The starting design was a 123-residue nanobody against the bacterial protein Darcynin 2. It sat across a target helix and the loop and strand that follow it, with CDR2 against the helix, CDR3 reaching from helix to strand, and framework residues covering the loop.

Target sequence: MNIIQIVLLEFYPSWLALPRERRRAYAQGLEEIIAKHPDVKVRFCDSEAFPGSNFTDFLICETENLKSYHFMWEEIRDSTPYTQGYFKIKDVIMGAENAFQSYEKENLNL

Starting nanobody: EVQLVESGGGLVQAGGSLRLFCAASGFTDRTAPTSWLRQAPGKRREWVALISSDDNTYYADSVKDRFTISRDNAKNTVSLQMNSLKPEDTAIYFCARMVKTGPGDFGTLEFYWGQGTQVTVSS

A model of the two together, with the target as the first chain:
Amino acid sequence: MNIIQIVLLEFYPSWLALPRERRRAYAQGLEEIIAKHPDVKVRFCDSEAFPGSNFTDFLICETENLKSYHFMWEEIRDSTPYTQGYFKIKDVIMGAENAFQSYEKENLNL
Amino acid sequence: EVQLVESGGGLVQAGGSLRLFCAASGFTDRTAPTSWLRQAPGKRREWVALISSDDNTYYADSVKDRFTISRDNAKNTVSLQMNSLKPEDTAIYFCARMVKTGPGDFGTLEFYWGQGTQVTVSS
């Protein structure tokens, strides 16, 4: 069963104040962490240019293996950009994709 | 069309060695991060090793000092040298290559997988 996680992020002005080369290096390090968990698809969306958002960015994550998702985030939380406070998680929305349809197929034979 | 094909699997006695290859075709970034993972019967898939775009290497604790990941950019291949093999290393081994789409510092990160190659370590 595929689990979807919408992870709302806030990137602080201290992140934007970094030189672009430093931001690219940190982003590469975060991508390397994600590459250790290929069971998790990660899509990064920039929201900062859109009015009304109470967050600057969000991720859409998808996985059938929640352990991979959890370990990925454990490693991200240990990383320098997170521990230096350049961004934080604002909120997380989780849901199971097609869970009601799976219930109907498996338990009700529909 | 992008494609990953694993090879080099087989049957080997405990204490022996094997070398796995992950051949890539159709990828525009020959240095994209590439991982090896494995799945033993009845178990969840686990990460084994990663080679980064800068050739930094990382290993799961269970294989550290026994396995070595390397890349040949001219042949667009990533290999996994497996030494001192144990029966618990028996699994289907998969390579996964990260594909980044979209501009900017971040984007969509997806993985392409091969079909896997069987490694069996007999006691």
């Amino acid at each position: 069963m595929n689990i979807i996680q919408i992870v709302l992020l806030e990137f602080y002005p201290s992140w934007l104040a970094l030189p672009r080369e430093r931001r690219r290096a940190y982003a590469q390090g975060l991508e390397e962490i994600i590459a250790k968990h290929p069971d998790v698809k990660v899509r990064f969306c920039d929201s900062e240019a859109f009015p009304g958002s109470n967050f600057t960015d969000f991720l859409i994550c998808e996985t059938e293996n929640l352990k991979s998702y959890h370990f990925m985030w454990e490693e991200i939380r240990d990383s320098t950009p997170y521990t230096q406070g350049y961004f934080k998680i604002k909120d997380v929305i989780m849901g199971a994709e097609n869970a009601f349809q799976s219930y109907e197929k498996e338990n009700l034979n529909l | 069309e992008v494609q990953l094909v694993e090879s080099g699997g087989g049957l080997v006695q405990a204490g022996g060695s094997l070398r796995l290859f992950c051949a890539a075709s159709g990828f525009t970034d020959r240095t994209a991060p590439t991982s090896w993972l494995r799945q033993a019967p009845g178990k969840r898939r686990e990460w084994v090793a990663l080679i980064s775009s800068d050739d930094n290497t990382y290993y799961a604790d269970s294989v550290k000092d026994r396995f070595t990941i390397s890349r040949d950019n001219a042949k667009n291949t990533v290999s996994l040298q497996m030494n001192s093999l144990k029966p618990e290393d028996t699994a289907i081994y998969f390579c996964a290559r990260m594909v980044k789409t979209g501009p900017g510092d971040f984007g969509t990160l997806e993985f392409y997988w091969g079909q896997g190659t069987q490694v069996t370590v007999s006691s």

All structures and shifts in binding described here were computed, not measured. Numbering runs sequentially along each chain and does not follow an antibody scheme.

The binder's Gly107 and Leu109 made backbone hydrogen bonds to Phe44 and Val42 of the target strand. Target Pro38 was surrounded by binder Leu37, Ala96, Phe111 and Trp113, while the polar Gln28, Glu31 and Glu32 of the target helix met side chains from CDR2 and CDR3.

The first variant combined L50E, D54S and F106R. Leu50 had rested against target Glu32, Ala35 and Lys36, Asp54 had hydrogen-bonded to Gln28, and Phe106 had lain against Ala27, Leu30 and Phe44. Predicted binding was far weaker than for the start, and no reliable binding mode emerged. Putting charges in place of two hydrophobic side chains was a likely cause, though the three changes could not be separated.

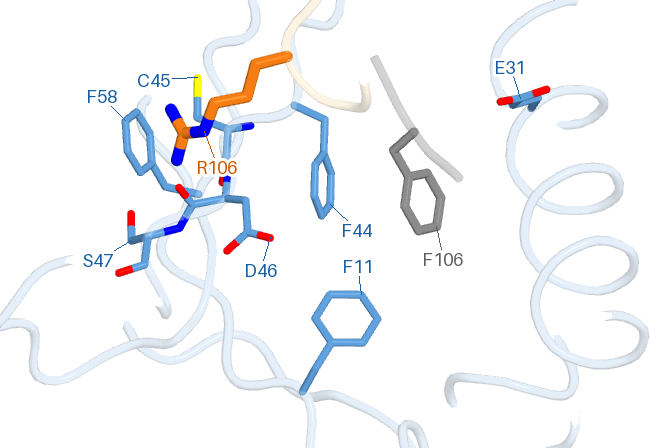
F106R laid onto the earlier design's pose near target Phe11, Glu31 and Phe44, with the old side chain gray, the new one orange and target residues blue. Each close-up shows one of several predicted models, with close polar atoms joined by dashes; the text follows the consensus of the predictions, so the two can differ.

Again from the start, S52G was paired with D54S. Ser52 had touched target Glu32, close to the bond between Asp54 and target Gln28. This variant was expected to be a stronger binder and became the best design so far. Ser54 kept the Gln28 bond, Gly52 only grazed Glu32, and binder Asn56 gained a hydrogen bond to that glutamate. Glycine may have let the loop settle differently, and removing a negative charge near an acidic helix may also have helped.

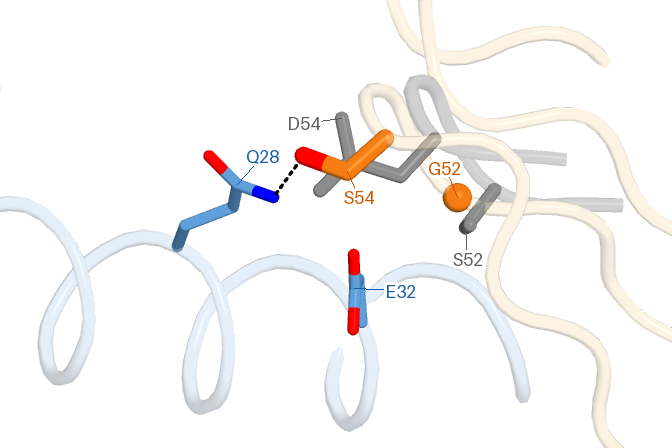
S52G and D54S with target Gln28 and Glu32.

On that background came Y58H, T108Q and E110R. Tyr58 had hydrogen-bonded to target Glu32 and touched Lys36, Thr108 had hydrogen-bonded to Arg43, and Glu110 had formed a salt bridge with Lys41. The set was predicted to be damaging. His58 preserved the tyrosine's contacts, but Gln108 merely leaned on Arg43 and Arg110 found no lasting partner. Reversing the charge opposite a lysine plausibly contributed, as did the lost hydrogen bond.

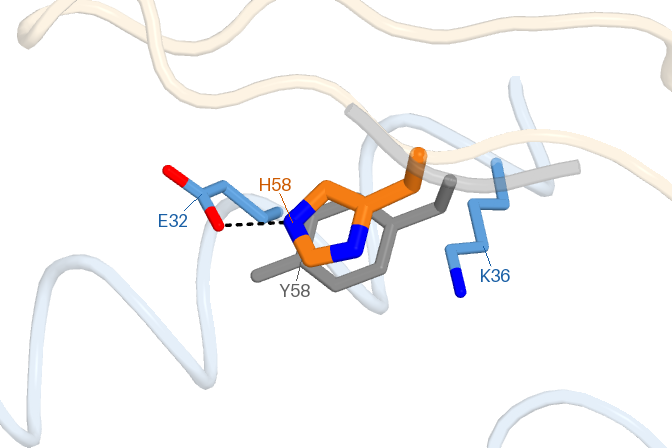
Y58H with target Glu32 and Lys36.

G52E and N56S altered two binder residues facing target Glu32, the glycine that skimmed it and the asparagine that hydrogen-bonded to it. The result was expected to be a much weaker binder, and it could not be placed on the target with confidence. A glutamate at position 52 would probably both crowd and repel Glu32.

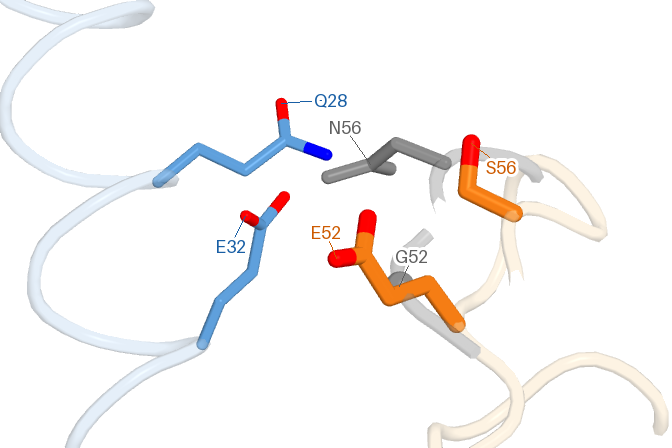
G52E and N56S with target Gln28 and Glu32.

In CDR3, M98F, T108I and E110Q came together. Met98 had contacted target Glu31, while Thr108 and Glu110 had made their polar links to target Arg43 and Lys41. Predicted binding fell sharply, leaving no trustworthy complex to inspect. Isoleucine's side chain cannot hydrogen-bond, glutamine cannot form a salt bridge, and phenylalanine is less adaptable than methionine, so any of them could have been responsible.

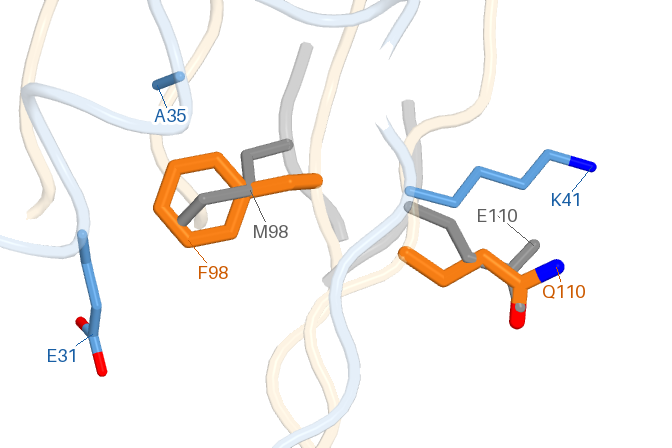
M98F and E110Q with target Glu31, Ala35 and Lys41.

A96F was a single change at an alanine that sat against target Pro38. It was predicted to be severely damaging, and the nanobody no longer had a well-defined position. With other binder side chains already enclosing the proline, there was probably room for a methyl group but not for a ring.

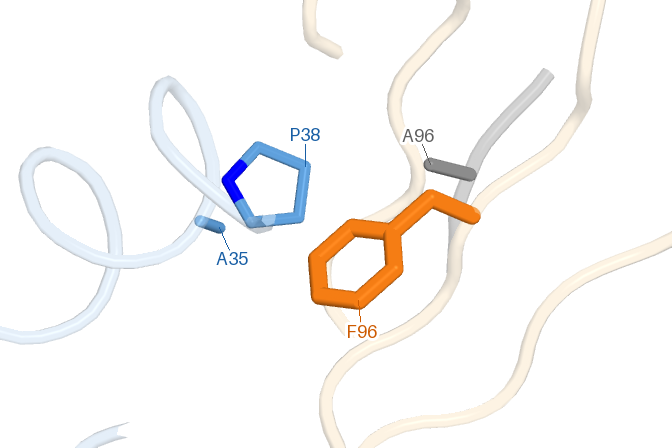
A96F with target Ala35 and Pro38.

T108D replaced the threonine that hydrogen-bonded to target Arg43. Predicted binding was essentially unchanged, and the threonine stayed. Asp108 touched Arg43 without forming the salt bridge one might expect. The binder picked up contacts elsewhere, including Phe106 with target Phe11, but Gly107 lost its backbone bond to target Phe44, so gains and losses may have cancelled.

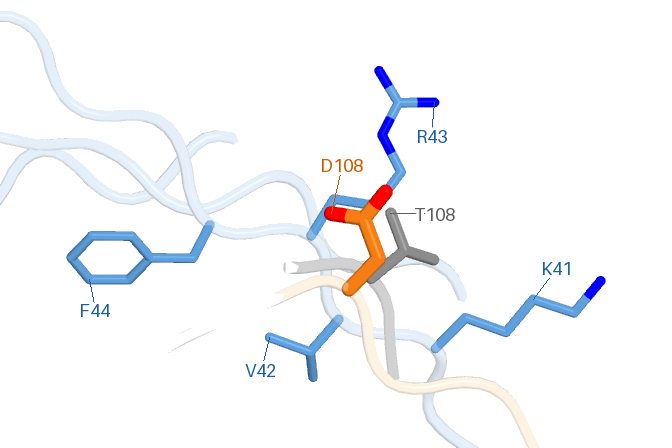
T108D beside target Lys41, Val42, Arg43 and Phe44.

The next variant carried S35W, G52A and F111P. Binder Ser35 had hydrogen-bonded to the backbone of target Ala35, Gly52 had brushed Glu32, and Phe111 had covered Ile34, Ala35 and Pro38. It was expected to be a weaker binder. The nanobody shifted, with Trp35 keeping the backbone bond and touching Ala35 and Pro38, and Ala52 meeting Glu32. Pro111 made no consistent contact, and binder Leu37 came off Pro38. The tryptophan may have only partly made up for the missing phenylalanine.

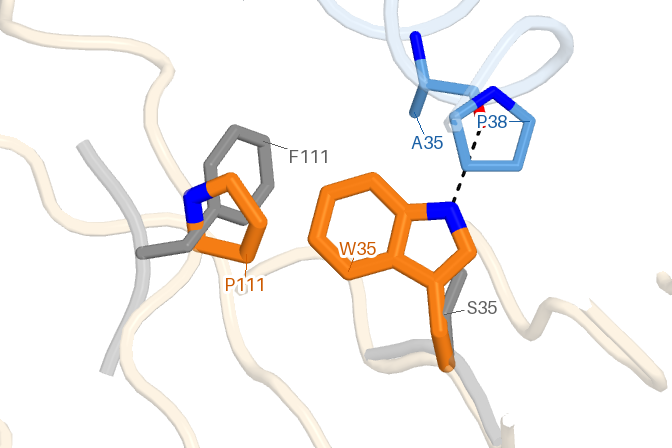
S35W and F111P with target Ala35 and Pro38, the old binder laid onto the new pose.

F111M changed only that phenylalanine over target Ile34, Ala35 and Pro38. Predicted binding was far weaker, with no convincing docked arrangement. Since methionine is also hydrophobic, the site seemed to need the broad, rigid face of the ring.

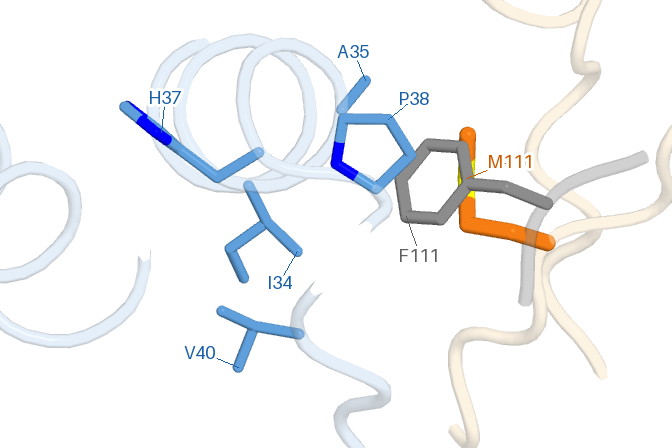
F111M with target Ile34, Ala35, His37 and Pro38.

In CDR1, P33H was combined with S35K. Pro33 had been at the edge of contact with target Ala35, whose backbone was bonded to binder Ser35. The pair was predicted to be highly damaging, and no dependable complex was obtained. Both replacements were larger and may not have fitted so close to the helix, where lysine would also risk burying a charge.

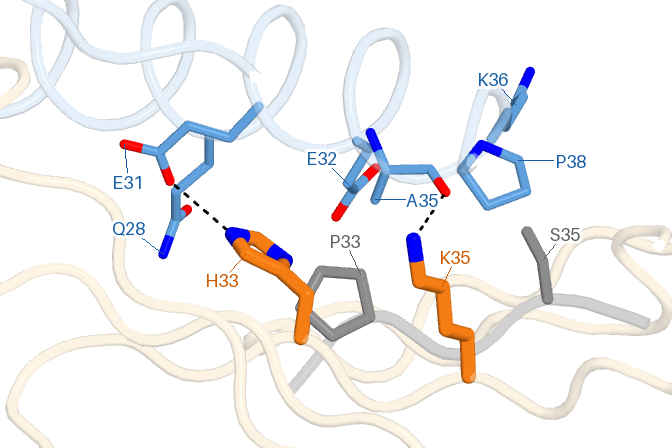
P33H and S35K with target Glu31, Glu32, Ala35 and Pro38.

L109I changed a leucine that lay against target Glu31 and Ile34 while its backbone paired with Val42. Predicted binding was stronger, making this the best design so far. Ile109 kept the backbone bond and the Ile34 contact but left Glu31, and binder Met98 regained a contact with target Ala35. Beta-branched residues favor an extended backbone, which may have steadied the pairing with the strand, although the contacts alone gave no clear explanation.

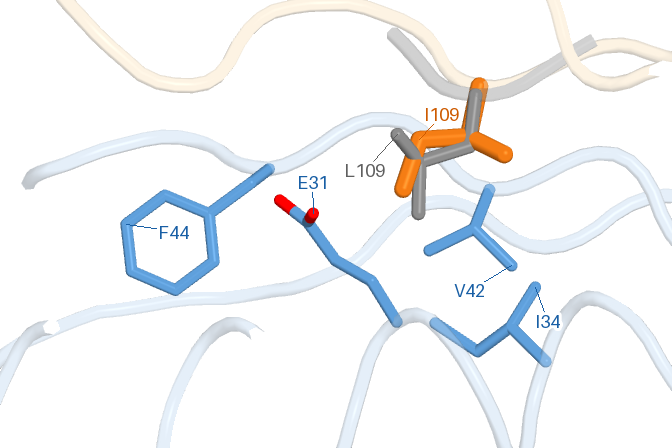
L109I with target Glu31, Ile34, Val42 and Phe44.

With Ile109 in place, N56S, Y58N and K100A followed. Asn56 and Tyr58 had hydrogen-bonded to target Glu32, Tyr58 had also touched Lys36, and Lys100 had formed a salt bridge with Glu31. This variant was expected to be a weaker binder. Ser56 still bonded to Glu32, Asn58 retained only Lys36, and Ala100 had no steady partner. Losing the salt bridge on this acidic surface was a likely cost. The intact Ser56 bond also suggested that G52E had been the greater problem in its earlier pairing with N56S.

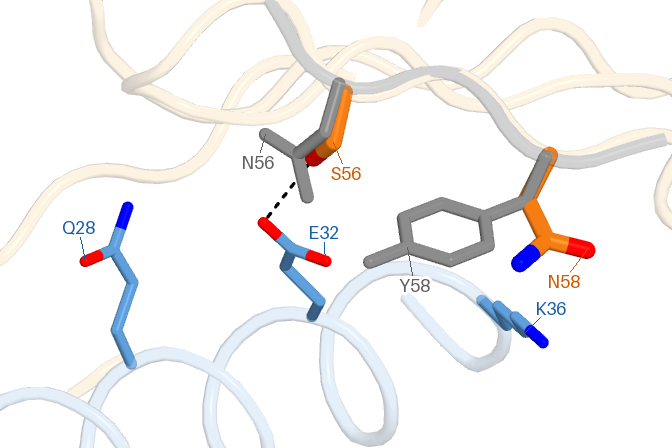
N56S and Y58N with target Gln28, Glu32 and Lys36.

L50Q came with F106Y. At this stage Leu50 lay along target Glu32, Ala35 and Lys36, and Phe106 contacted Ala27, Glu31 and Phe44. Together the changes were predicted to be damaging. Gln50 traded the leucine's contacts for a hydrogen bond to the Glu32 backbone. Tyr106 kept Phe44 but left the helix for target Cys45 and Asp46, hydrogen-bonding to Asp57. The new polar bonds apparently did not repay the lost nonpolar contact.

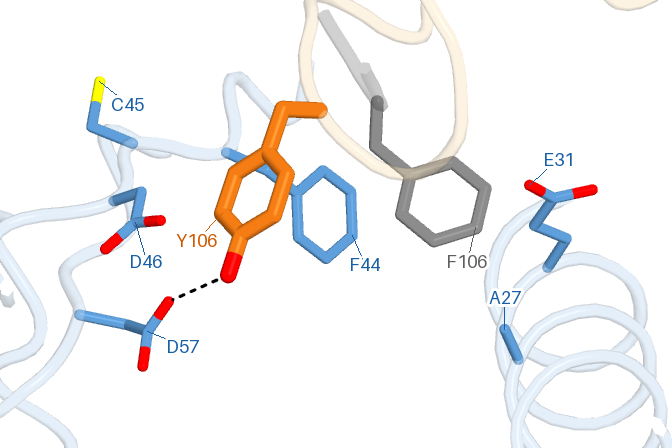
F106Y with target Ala27, Phe44, Cys45, Asp46 and Asp57.

Another variant joined S53T, Y58K and I109Y. Ser53 had only skimmed target Gln28 and Glu32, Tyr58 had engaged Glu32 and Lys36, and Ile109 had touched Ile34 and paired with Val42. The combination was predicted to be advantageous and became the best design so far. Tyr109 kept the backbone bond, lay against Glu31, Ile34 and Val42, and hydrogen-bonded to Glu31. The backbone of binder Asp105 also gained a bond to target Arg24. Thr53 and Lys58 made only glancing contact, so the tyrosine looked the likeliest contributor, but it was not tested alone.

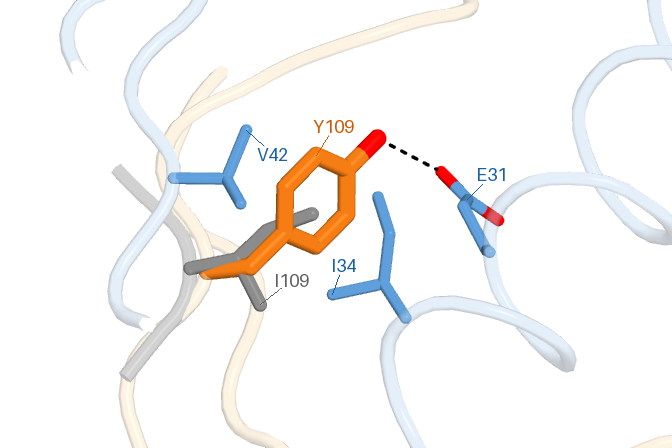
I109Y with target Glu31, Ile34 and Val42.

K58E then reversed the charge of the new lysine, which scarcely reached target Glu32. The change was predicted to be tolerated, with no real gain, and Lys58 was retained. Glu58 formed a salt bridge with target Lys36 but also sat near the negative Glu32, so attraction and repulsion probably offset each other.

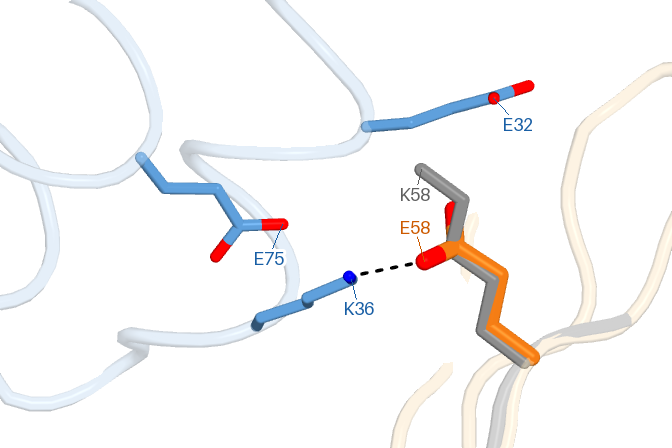
K58E with target Glu32, Lys36 and Glu75.

S35I and L50D replaced the serine bonded to the backbone of target Ala35 and the leucine spanning Glu32, Ala35 and Lys36. The variant was expected to be a far weaker binder and had no credible bound position. Isoleucine removed the bonding hydroxyl, and aspartate put a charge near Glu32 where a nonpolar side chain had been. Either could have accounted for the loss.

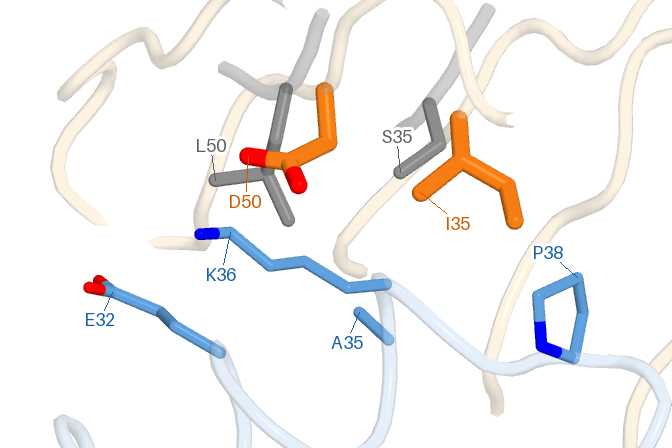
S35I and L50D with target Glu32, Ala35, Lys36 and Pro38.

The best design overall carried S52G, S53T, D54S, Y58K and L109Y relative to the start. Its predicted binding was far stronger than the start's, and its interface was modelled with confidence.

Final nanobody: EVQLVESGGGLVQAGGSLRLFCAASGFTDRTAPTSWLRQAPGKRREWVALIGTSDNTKYADSVKDRFTISRDNAKNTVSLQMNSLKPEDTAIYFCARMVKTGPGDFGTYEFYWGQGTQVTVSS

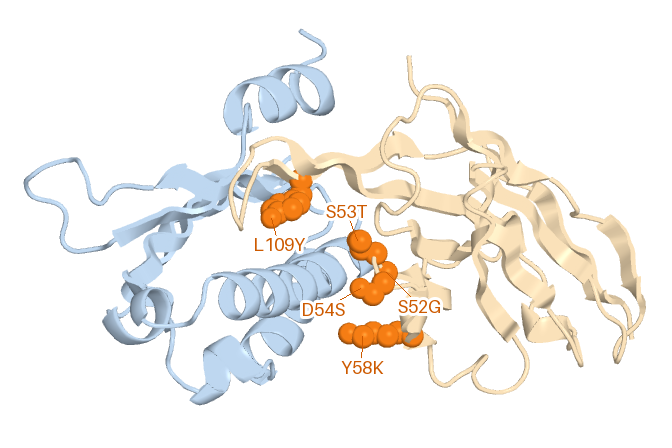
The final complex, with the target pale blue, the binder pale orange and the side chains that differ from the start as orange spheres.

For this target, the predictions favored a close nonpolar fit around its Ile34, Ala35 and Pro38. The clearest evidence came from single changes, which supported a small alanine at binder position 96 and a phenylalanine ring at 111. Binder Ser35, Leu50 and Phe106 also looked worth keeping, since every variant that replaced them fared worse, though always with other changes present.

Along the target strand, the favored designs kept backbone pairing through binder residues 107 and 109. Isoleucine did better than leucine at 109, and the top design had a tyrosine there that also bonded to target Glu31. Facing the helix, the preferred binder pattern was glycine at 52, neutral hydrogen-bonding residues at 54 and 56, and lysine at 100. Position 58 accepted either charge, and 108 accepted threonine or aspartate. The predictions argued against extra bulk beside target Ala35 and Pro38, acidic residues at binder positions 50 and 52, and trading the hydrophobic anchors for polar or charged side chains.